Reshaping a minibinder against the toxin Doc

A glutamate sits beside a patch of leucines and isoleucine on one helix of Doc, a toxin from Myxococcia, so a binder covering this site meets a negative charge right next to oily surface. The starting design was a 73-residue minibinder that laid its first two helices across it.

The target sequence, possibly a single domain of the toxin: MSDPLFLDVDDVLLIHEEQLATYGGAAGIRDIGLLESAVAMPRASAGGELAHEDLFAMAAAYAFHIAQNQPFVDGNKRTGLLAAIVFLDLNGISISDPAGGLYDAMIAVAERRLDKAALATQFRHLAAGFGGA

The starting binder: MSQKQKIIINIFEIFVRQFGNNELDPNIFFFYYRVFRDNGMDDFAKKFSFYFRPLIKKKFSYDDDDDFFLYLP

Structure prediction before any mutation:
């Protein structure tokens, strides 16, 4: 696998601003350190190797850690999910969610009922040709 | 094109795919226009404004002198 193109903090801030413009909600960063921590997780490494096994695990790390860390006043779930989708698209993977399952998944993540690995599995299923192009 | 510019285009394409042209209200229009201009995407911003400004004027009944358009080239 070639080296992934990762989102930085400024990219996620832009995604958050877009989500507020589109869906509304209160502006503001509740804790910039929590945002920085969440954005760093997809490229986390141990022993010189990336901790996340593939692009879907990395995408799930964006969605999971942004939603769990709640760095924004509002829109943490929406921002986390769009960050994951943008990351996958940046790296050549388009996913489609016609059944709306990712909305329910992000609620489950926020309620601590769905873990990062399960979210990654859901992204893999949506990309595996069952969802189309 | 820079990685940031690719991300901006990707975000806009996802928005259009999800909502179509009919969900582009003045607030969302100004967000995207500002983002394009601030990131060195002036040609894209001009094409975006040319295409969408008439649609917003018609849908929301603005004229050329309304405050909405004071901040556009």
């Amino acid at each position: 696998m070639s080296d992934p193109l990762f989102l930085d903090v400024d990219d996620v801030l832009l995604i958050h601003e877009e989500q507020l413009a589109t869906y509304g909600g209160a502006a503001g960063i509740r804790d910039i350190g929590l945002l920085e921590s969440a954005v760093a997780m997809p490229r986390a490494s141990a022993g010189g190797e990336l901790a996340h096994e593939d692009l879907f695990a990395m995408a799930a790390a964006y969605a999971f850690h942004i939603a769990q860390n709640q760095p924004f006043v509002d829109g943490n779930k929406r921002t986390g999910l769009l960050a994951a989708i943008v990351f996958l698209d940046l790296n050549g993977i388009s996913i489609s969610d016609p059944a709306g399952g990712l909305y329910d998944a992000m609620i489950a993540v926020a309620e601590r009922r769905l873990d990062k690995a399960a979210l990654a599995t859901q992204f893999r299923h949506l990309a595996a040709g069952f969802g189309g192009a | 094109m820079s990685q940031k510019q690719k991300i901006i285009i990707n975000i806009f394409e996802i928005f259009v795919r999800q909502f179509g042209n009919n969900e582009l209200d003045p607030n969302i229009f100004f967000f995207y226009y500002r983002v394009f201009r601030d990131n060195g995407m002036d040609d894209f911003a001009k094409k975006f404004s040319f295409y969408f400004r008439p649609l917003i004027k018609k849908k929301f009944s603005y004229d050329d002198d309304d405050d909405f358009f004071l901040y556009l080239p």

That glutamate is the target's E18. Around it lie L14, I15, A21, T22 and Y23, with the acidic D10, D11 and E17 nearby and L82, V86, D89 and L90 on another helical stretch. All the structures and binding effects described here were computed, and none was measured. Each mutant was made from the best design so far and compared with it, and substitutions always refer to the binder.

The first mutant was Y32->A, in the binder's second helix, where the tyrosine lay against the target's E18 and hydrogen-bonded to it. The substitution was predicted to be very harmful. The model could no longer place the binder with confidence. Alanine has neither ring nor hydroxyl, so this result could not say which was missed.

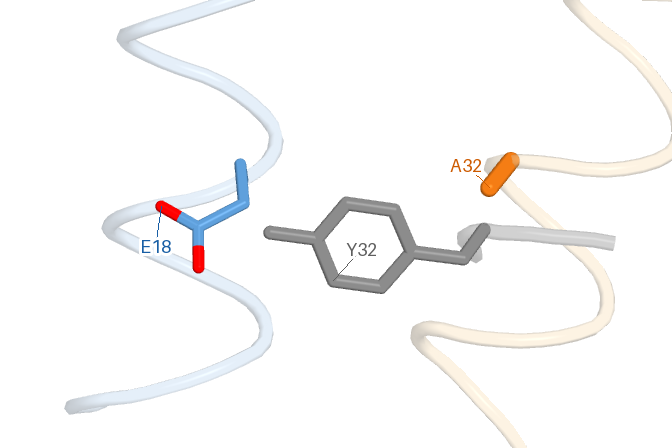
Y32->A beside the target's E18, with the old side chain in gray, the new one in orange and target residues in blue. Throughout, dashed lines are the polar contacts of just the one model drawn; some don't hold up in repeat predictions, and the text doesn't count them.

Next came I28->E + F31->Y, both in the second helix. I28 touched the target's T22, while F31 spread across L14, E17, E18 and A21. Together they were expected to reduce affinity sharply. No reliable binding geometry emerged. A new negative charge may be unwelcome near an acidic surface, and the added hydroxyl may have lacked room, but the two effects could not be separated.

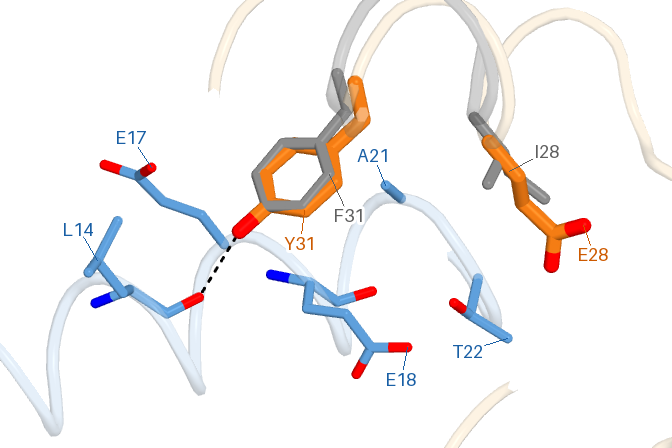
I28->E + F31->Y, with the target's L14, E17, E18, A21 and T22.

K4->R changed a lysine near the start of the first helix that formed a salt bridge with the target's D11. This was predicted to strengthen binding, and the mutant became the best design so far. Arginine kept the bridge, added a hydrogen bond to the backbone of D10 and rested against L14. Its longer reach and broad, hydrogen-rich tip probably let it serve several partners at once.

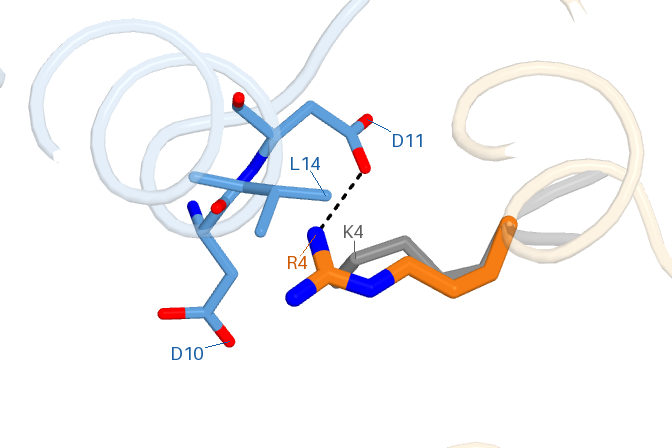
K4->R near the target's D10, D11 and L14.

With R4 carried forward, Y32->L replaced the tyrosine that covered and hydrogen-bonded to the target's E18. Binding was predicted to weaken greatly. As with alanine, the binder's position was left uncertain, suggesting that hydrophobic bulk alone could not stand in for the flat ring or its hydroxyl.

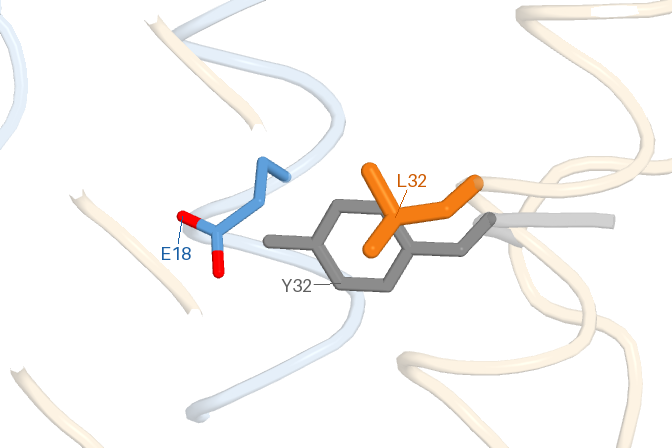
Y32->L next to the target's E18.

F31->L + Y32->W altered both neighboring aromatics, the phenylalanine spanning the target's L14, E17, E18 and A21 and the tyrosine on E18. The pair was predicted to be strongly harmful. Leucine reached only E17 and E18, and tryptophan touched E18 without a hydrogen bond. The binder's first helix also lost contacts with L14, E18 and L90, though it gained one with V86. Reduced coverage at position 31 or an oversized ring at 32 could each have been responsible.

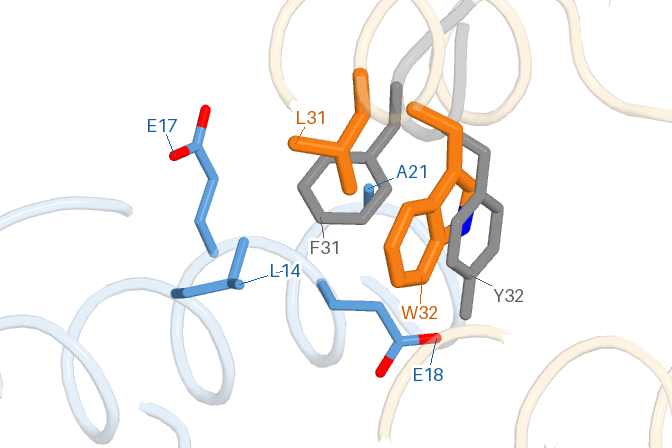
F31->L + Y32->W among the target's L14, E17, E18 and A21.

F31->N put a small polar amide in place of the ring that lay over the target's L14, E17, E18 and A21. It was expected to reduce affinity. Asparagine did form a hydrogen bond to E18, but the binder shifted, and its R4 lost both the salt bridge to D11 and the bond to D10. The broad ring seems to have held the helices in register, which one new hydrogen bond could not do.

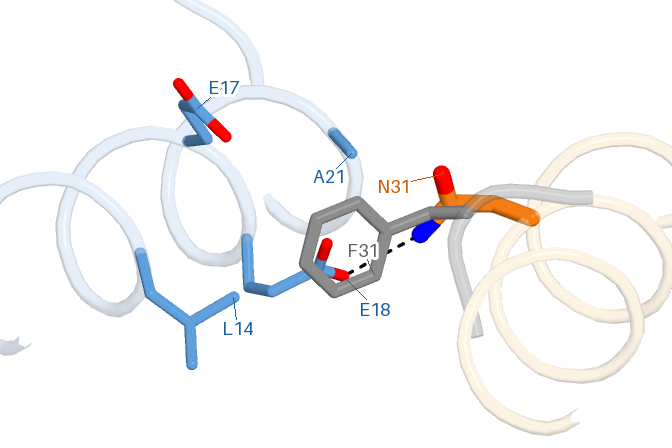
F31->N, with the target's L14, E17, E18 and A21.

In I28->Y, the isoleucine touching the target's T22 became a large aromatic. The prediction was for much weaker binding. The complex had no dependable arrangement, perhaps because there was too little space for a ring near A21 and T22.

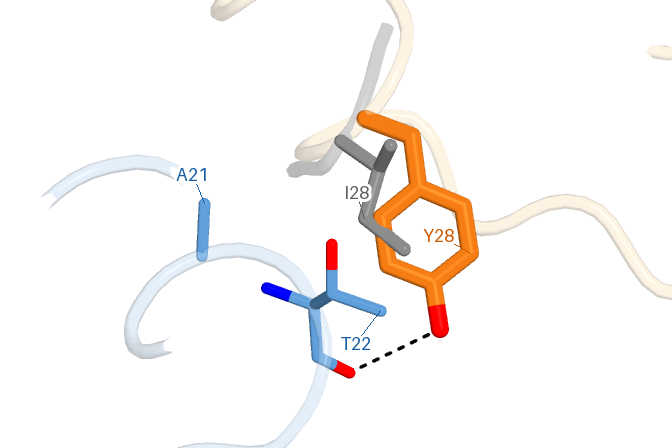
I28->Y beside the target's A21 and T22.

R4->E + F31->W reversed the charge of the arginine that engaged the target's D10, D11 and L14, and enlarged the ring over L14, E17, E18 and A21. A large drop in affinity was expected. The model found no convincing way to seat the binder. Glutamate facing two aspartates would likely be repelled, though the tryptophan may have contributed too.

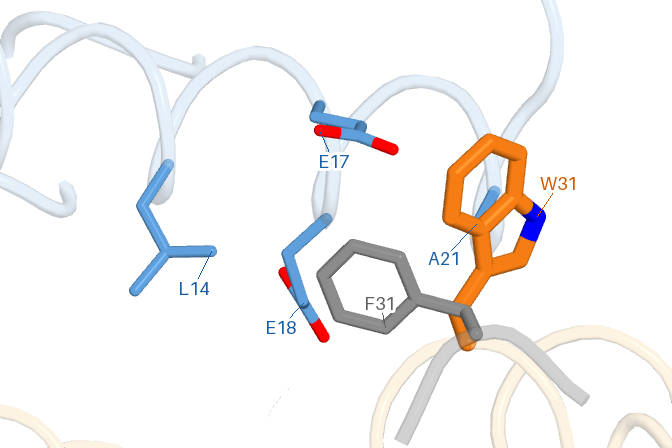
F31->W, with the mutant laid onto the earlier design's pose, near the target's L14, E17, E18 and A21.

R4->Y exchanged the same arginine, with its salt bridge to the target's D11, backbone bond to D10 and contact with L14, for an uncharged ring. This was predicted to be very harmful. Tyrosine still touched all three residues but made neither polar interaction, and the binder's I8 lost L14. Filling the space was apparently no substitute for pairing the charge.

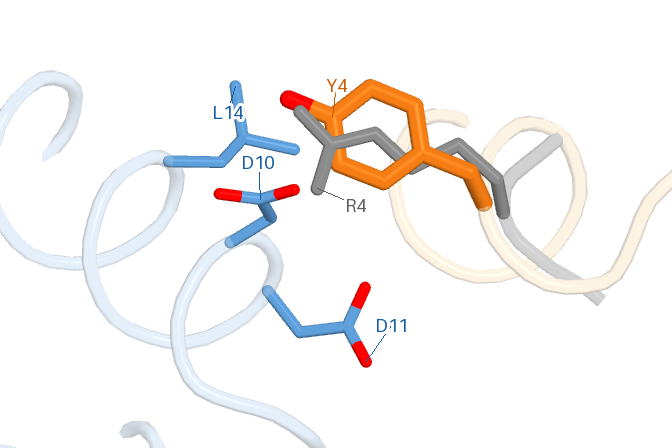
R4->Y against the target's D10, D11 and L14.

Y32->F + Y51->K removed the hydroxyl that bonded to the target's E18 and changed a third-helix tyrosine that had no consistent contact with the target. The combination was predicted to be harmless but offered no clear gain, so it was not kept. Phenylalanine still lay on E18, K51 stayed out of the interface, and the binder's F19 lost T22 and Y23. Set beside the alanine and leucine mutants, this suggested that the six-membered ring mattered more than its hydrogen bond.

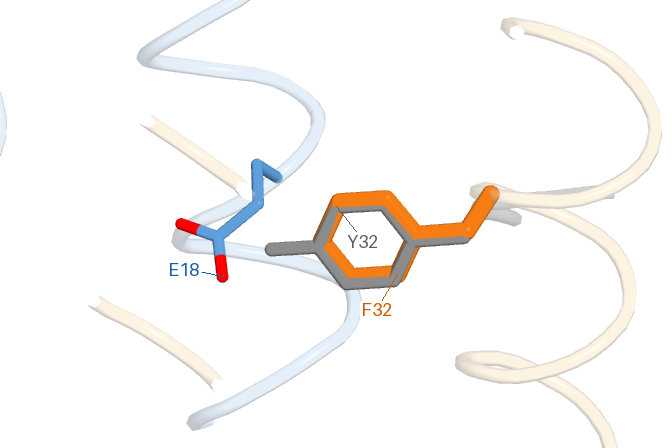
Y32->F at the target's E18.

R4->N placed a short, neutral side chain where arginine had reached the target's D10, D11 and L14. It was predicted to weaken binding severely. No trustworthy complex was obtained. Asparagine can donate hydrogen bonds, but it probably lacked the length and positive charge that lysine and arginine share.

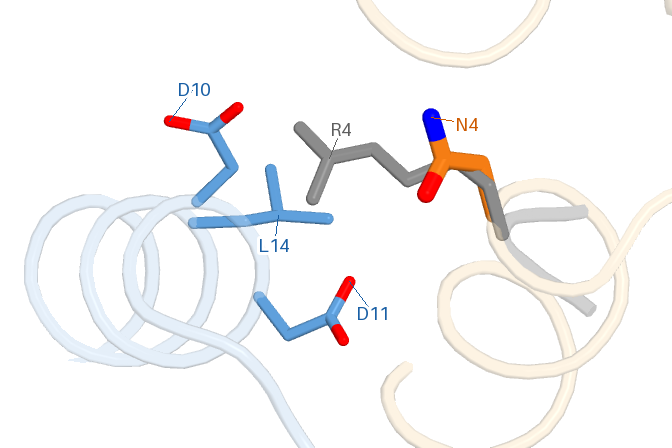
R4->N near the target's D10, D11 and L14.

I14->V + Y32->V shortened a first-helix isoleucine resting on the target's L82 and removed the ring over E18. These substitutions were expected to reduce affinity greatly. The binder's placement was again unresolved. Given the earlier losses at position 32, the missing ring could have been enough, leaving the effect of V14 unknown.

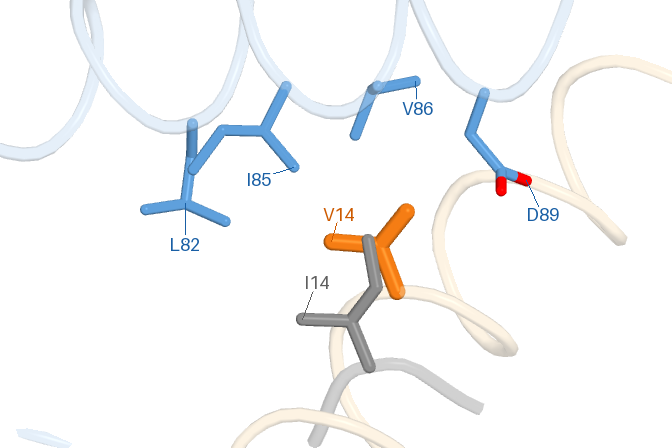
I14->V, with the target's L82, I85, V86 and D89.

F19->V + Y32->L replaced a first-helix phenylalanine lying on the target's T22 and Y23, along with the tyrosine on E18. The mutant was predicted to bind far more weakly. It had no well-defined position on the target, but Y32->L had done that alone, so little could be learned about F19.

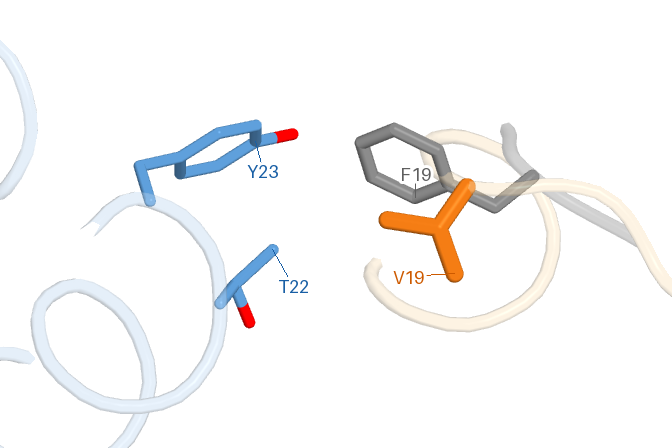
F19->V beside the target's T22 and Y23.

I28->A + F48->L trimmed the isoleucine on the target's T22 and changed a third-helix phenylalanine that made no lasting contact with the target. This pair was expected to enhance affinity, and both substitutions joined R4 in the best design so far. Alanine only grazed A21 and T22, and L48 remained away from the target. The binder's N27 now reached A21 and its K6 reached L90, while its I11 and I14 lost L14 and L82, respectively. A smaller residue at 28 may have let the second helix settle closer, or L48 may have adjusted the binder's own fold. Neither was tested alone.

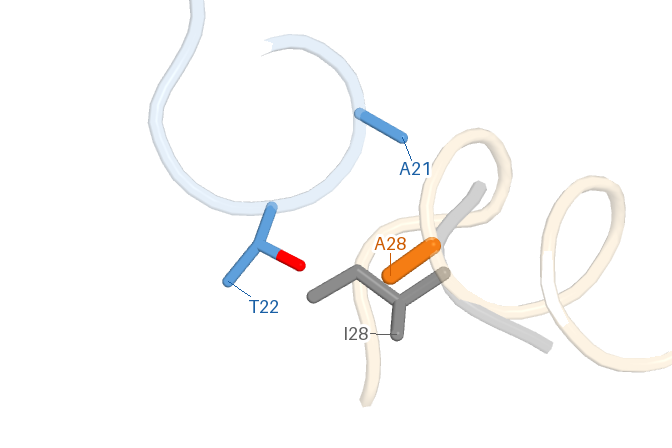
I28->A near the target's A21 and T22.

On that new background, I11->L changed the branching of a first-helix residue that touched the target's I15 and E18. It was predicted to leave binding about the same and was not carried forward. Leucine kept I15 and traded E18 for L14, L82 and V86, while the binder's I8 lost L14. This hydrophobic patch seemed to accept either shape, and the extra contacts brought no clear advantage.

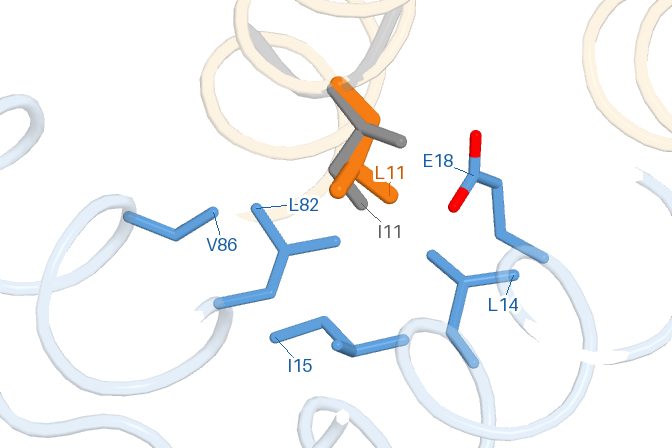
I11->L among the target's L14, I15, E18, L82 and V86.

I7->V + I11->L paired that substitution, at the residue on I15 and E18, with a shortening of the isoleucine that touched the target's L7, D11, V86 and L90. The result was predicted to be highly harmful. Valine held only D11 and L90, and the binder's N10 lost its hydrogen bond to D89. Since L11 alone had been tolerated, V7 was the likely cause, at least in this pairing. One methyl group fewer may have left the space between the target's L7 and V86 underfilled.

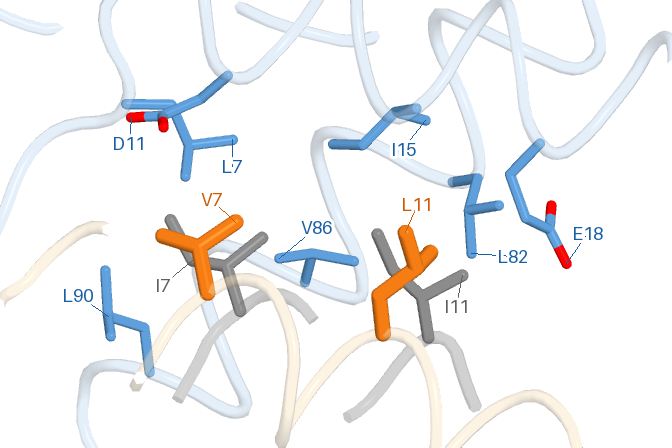
I7->V + I11->L, with the target's L7, D11, I15, E18, L82, V86 and L90.

Q18->M + V35->K changed a first-helix glutamine that hydrogen-bonded to the target's Y23 and a second-helix valine that touched L14. Affinity was expected to fall steeply. Methionine gave up the hydrogen bond and merely brushed I85, while lysine kept L14 and added a salt bridge to E17. The binder also lost contacts from I8 to L14, F19 to T22 and N27 to A21. The new bridge apparently could not offset the losses, though neither substitution could be singled out.

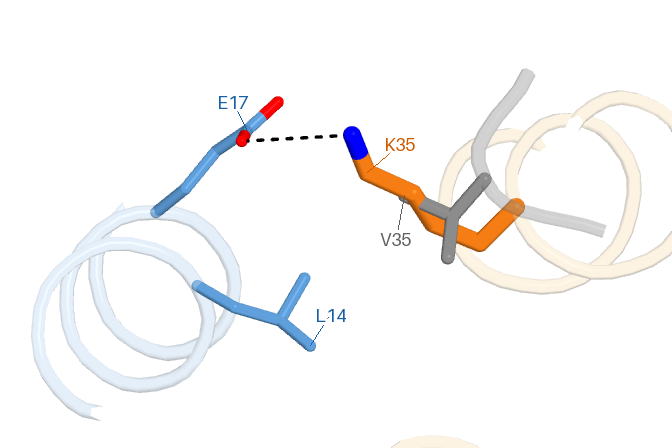
V35->K beside the target's L14 and E17.

The best design overall carried K4->R + I28->A + F48->L. It was predicted to bind far more strongly than the starting design, with a confidently modelled interface.

Its sequence: MSQRQKIIINIFEIFVRQFGNNELDPNAFFFYYRVFRDNGMDDFAKKLSFYFRPLIKKKFSYDDDDDFFLYLP

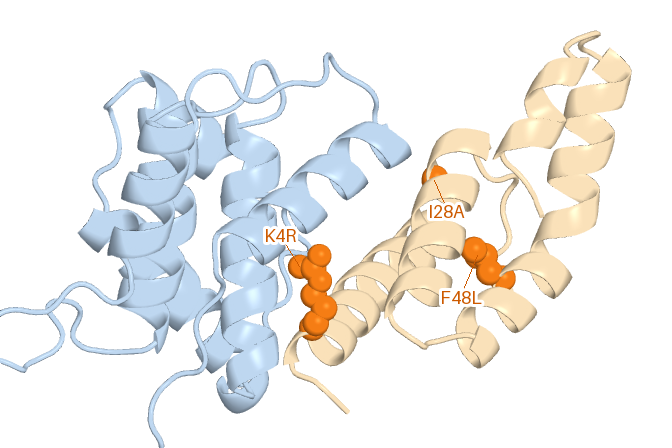
The final complex, with the target in pale blue, the binder in pale orange and the side chains that differ from the start as orange spheres.

For this target, the predictions favor a long, positive side chain at binder position 4, with arginine ahead of lysine, to meet the target's D10 and D11. They favor phenylalanine at 31 across L14, E17, E18 and A21, and tyrosine or phenylalanine at 32 over E18. Along the first helix, they favor a full-sized isoleucine at 7 and either isoleucine or leucine at 11 against the hydrophobic patch. Alanine appears to suit position 28, although it was only tested together with L48. The binder's hydrogen bonds from Q3 to the backbone of F6, N10 to D89 and Q18 to Y23, and its salt bridge from R34 to E17, remained in the best design but were never tested on their own.

The predictions argue against neutral or acidic residues at 4, a bulky ring at 28, a small polar residue at 31 and aliphatic residues at 32. A new hydrogen bond or salt bridge did not rescue mutants that gave up existing contacts elsewhere.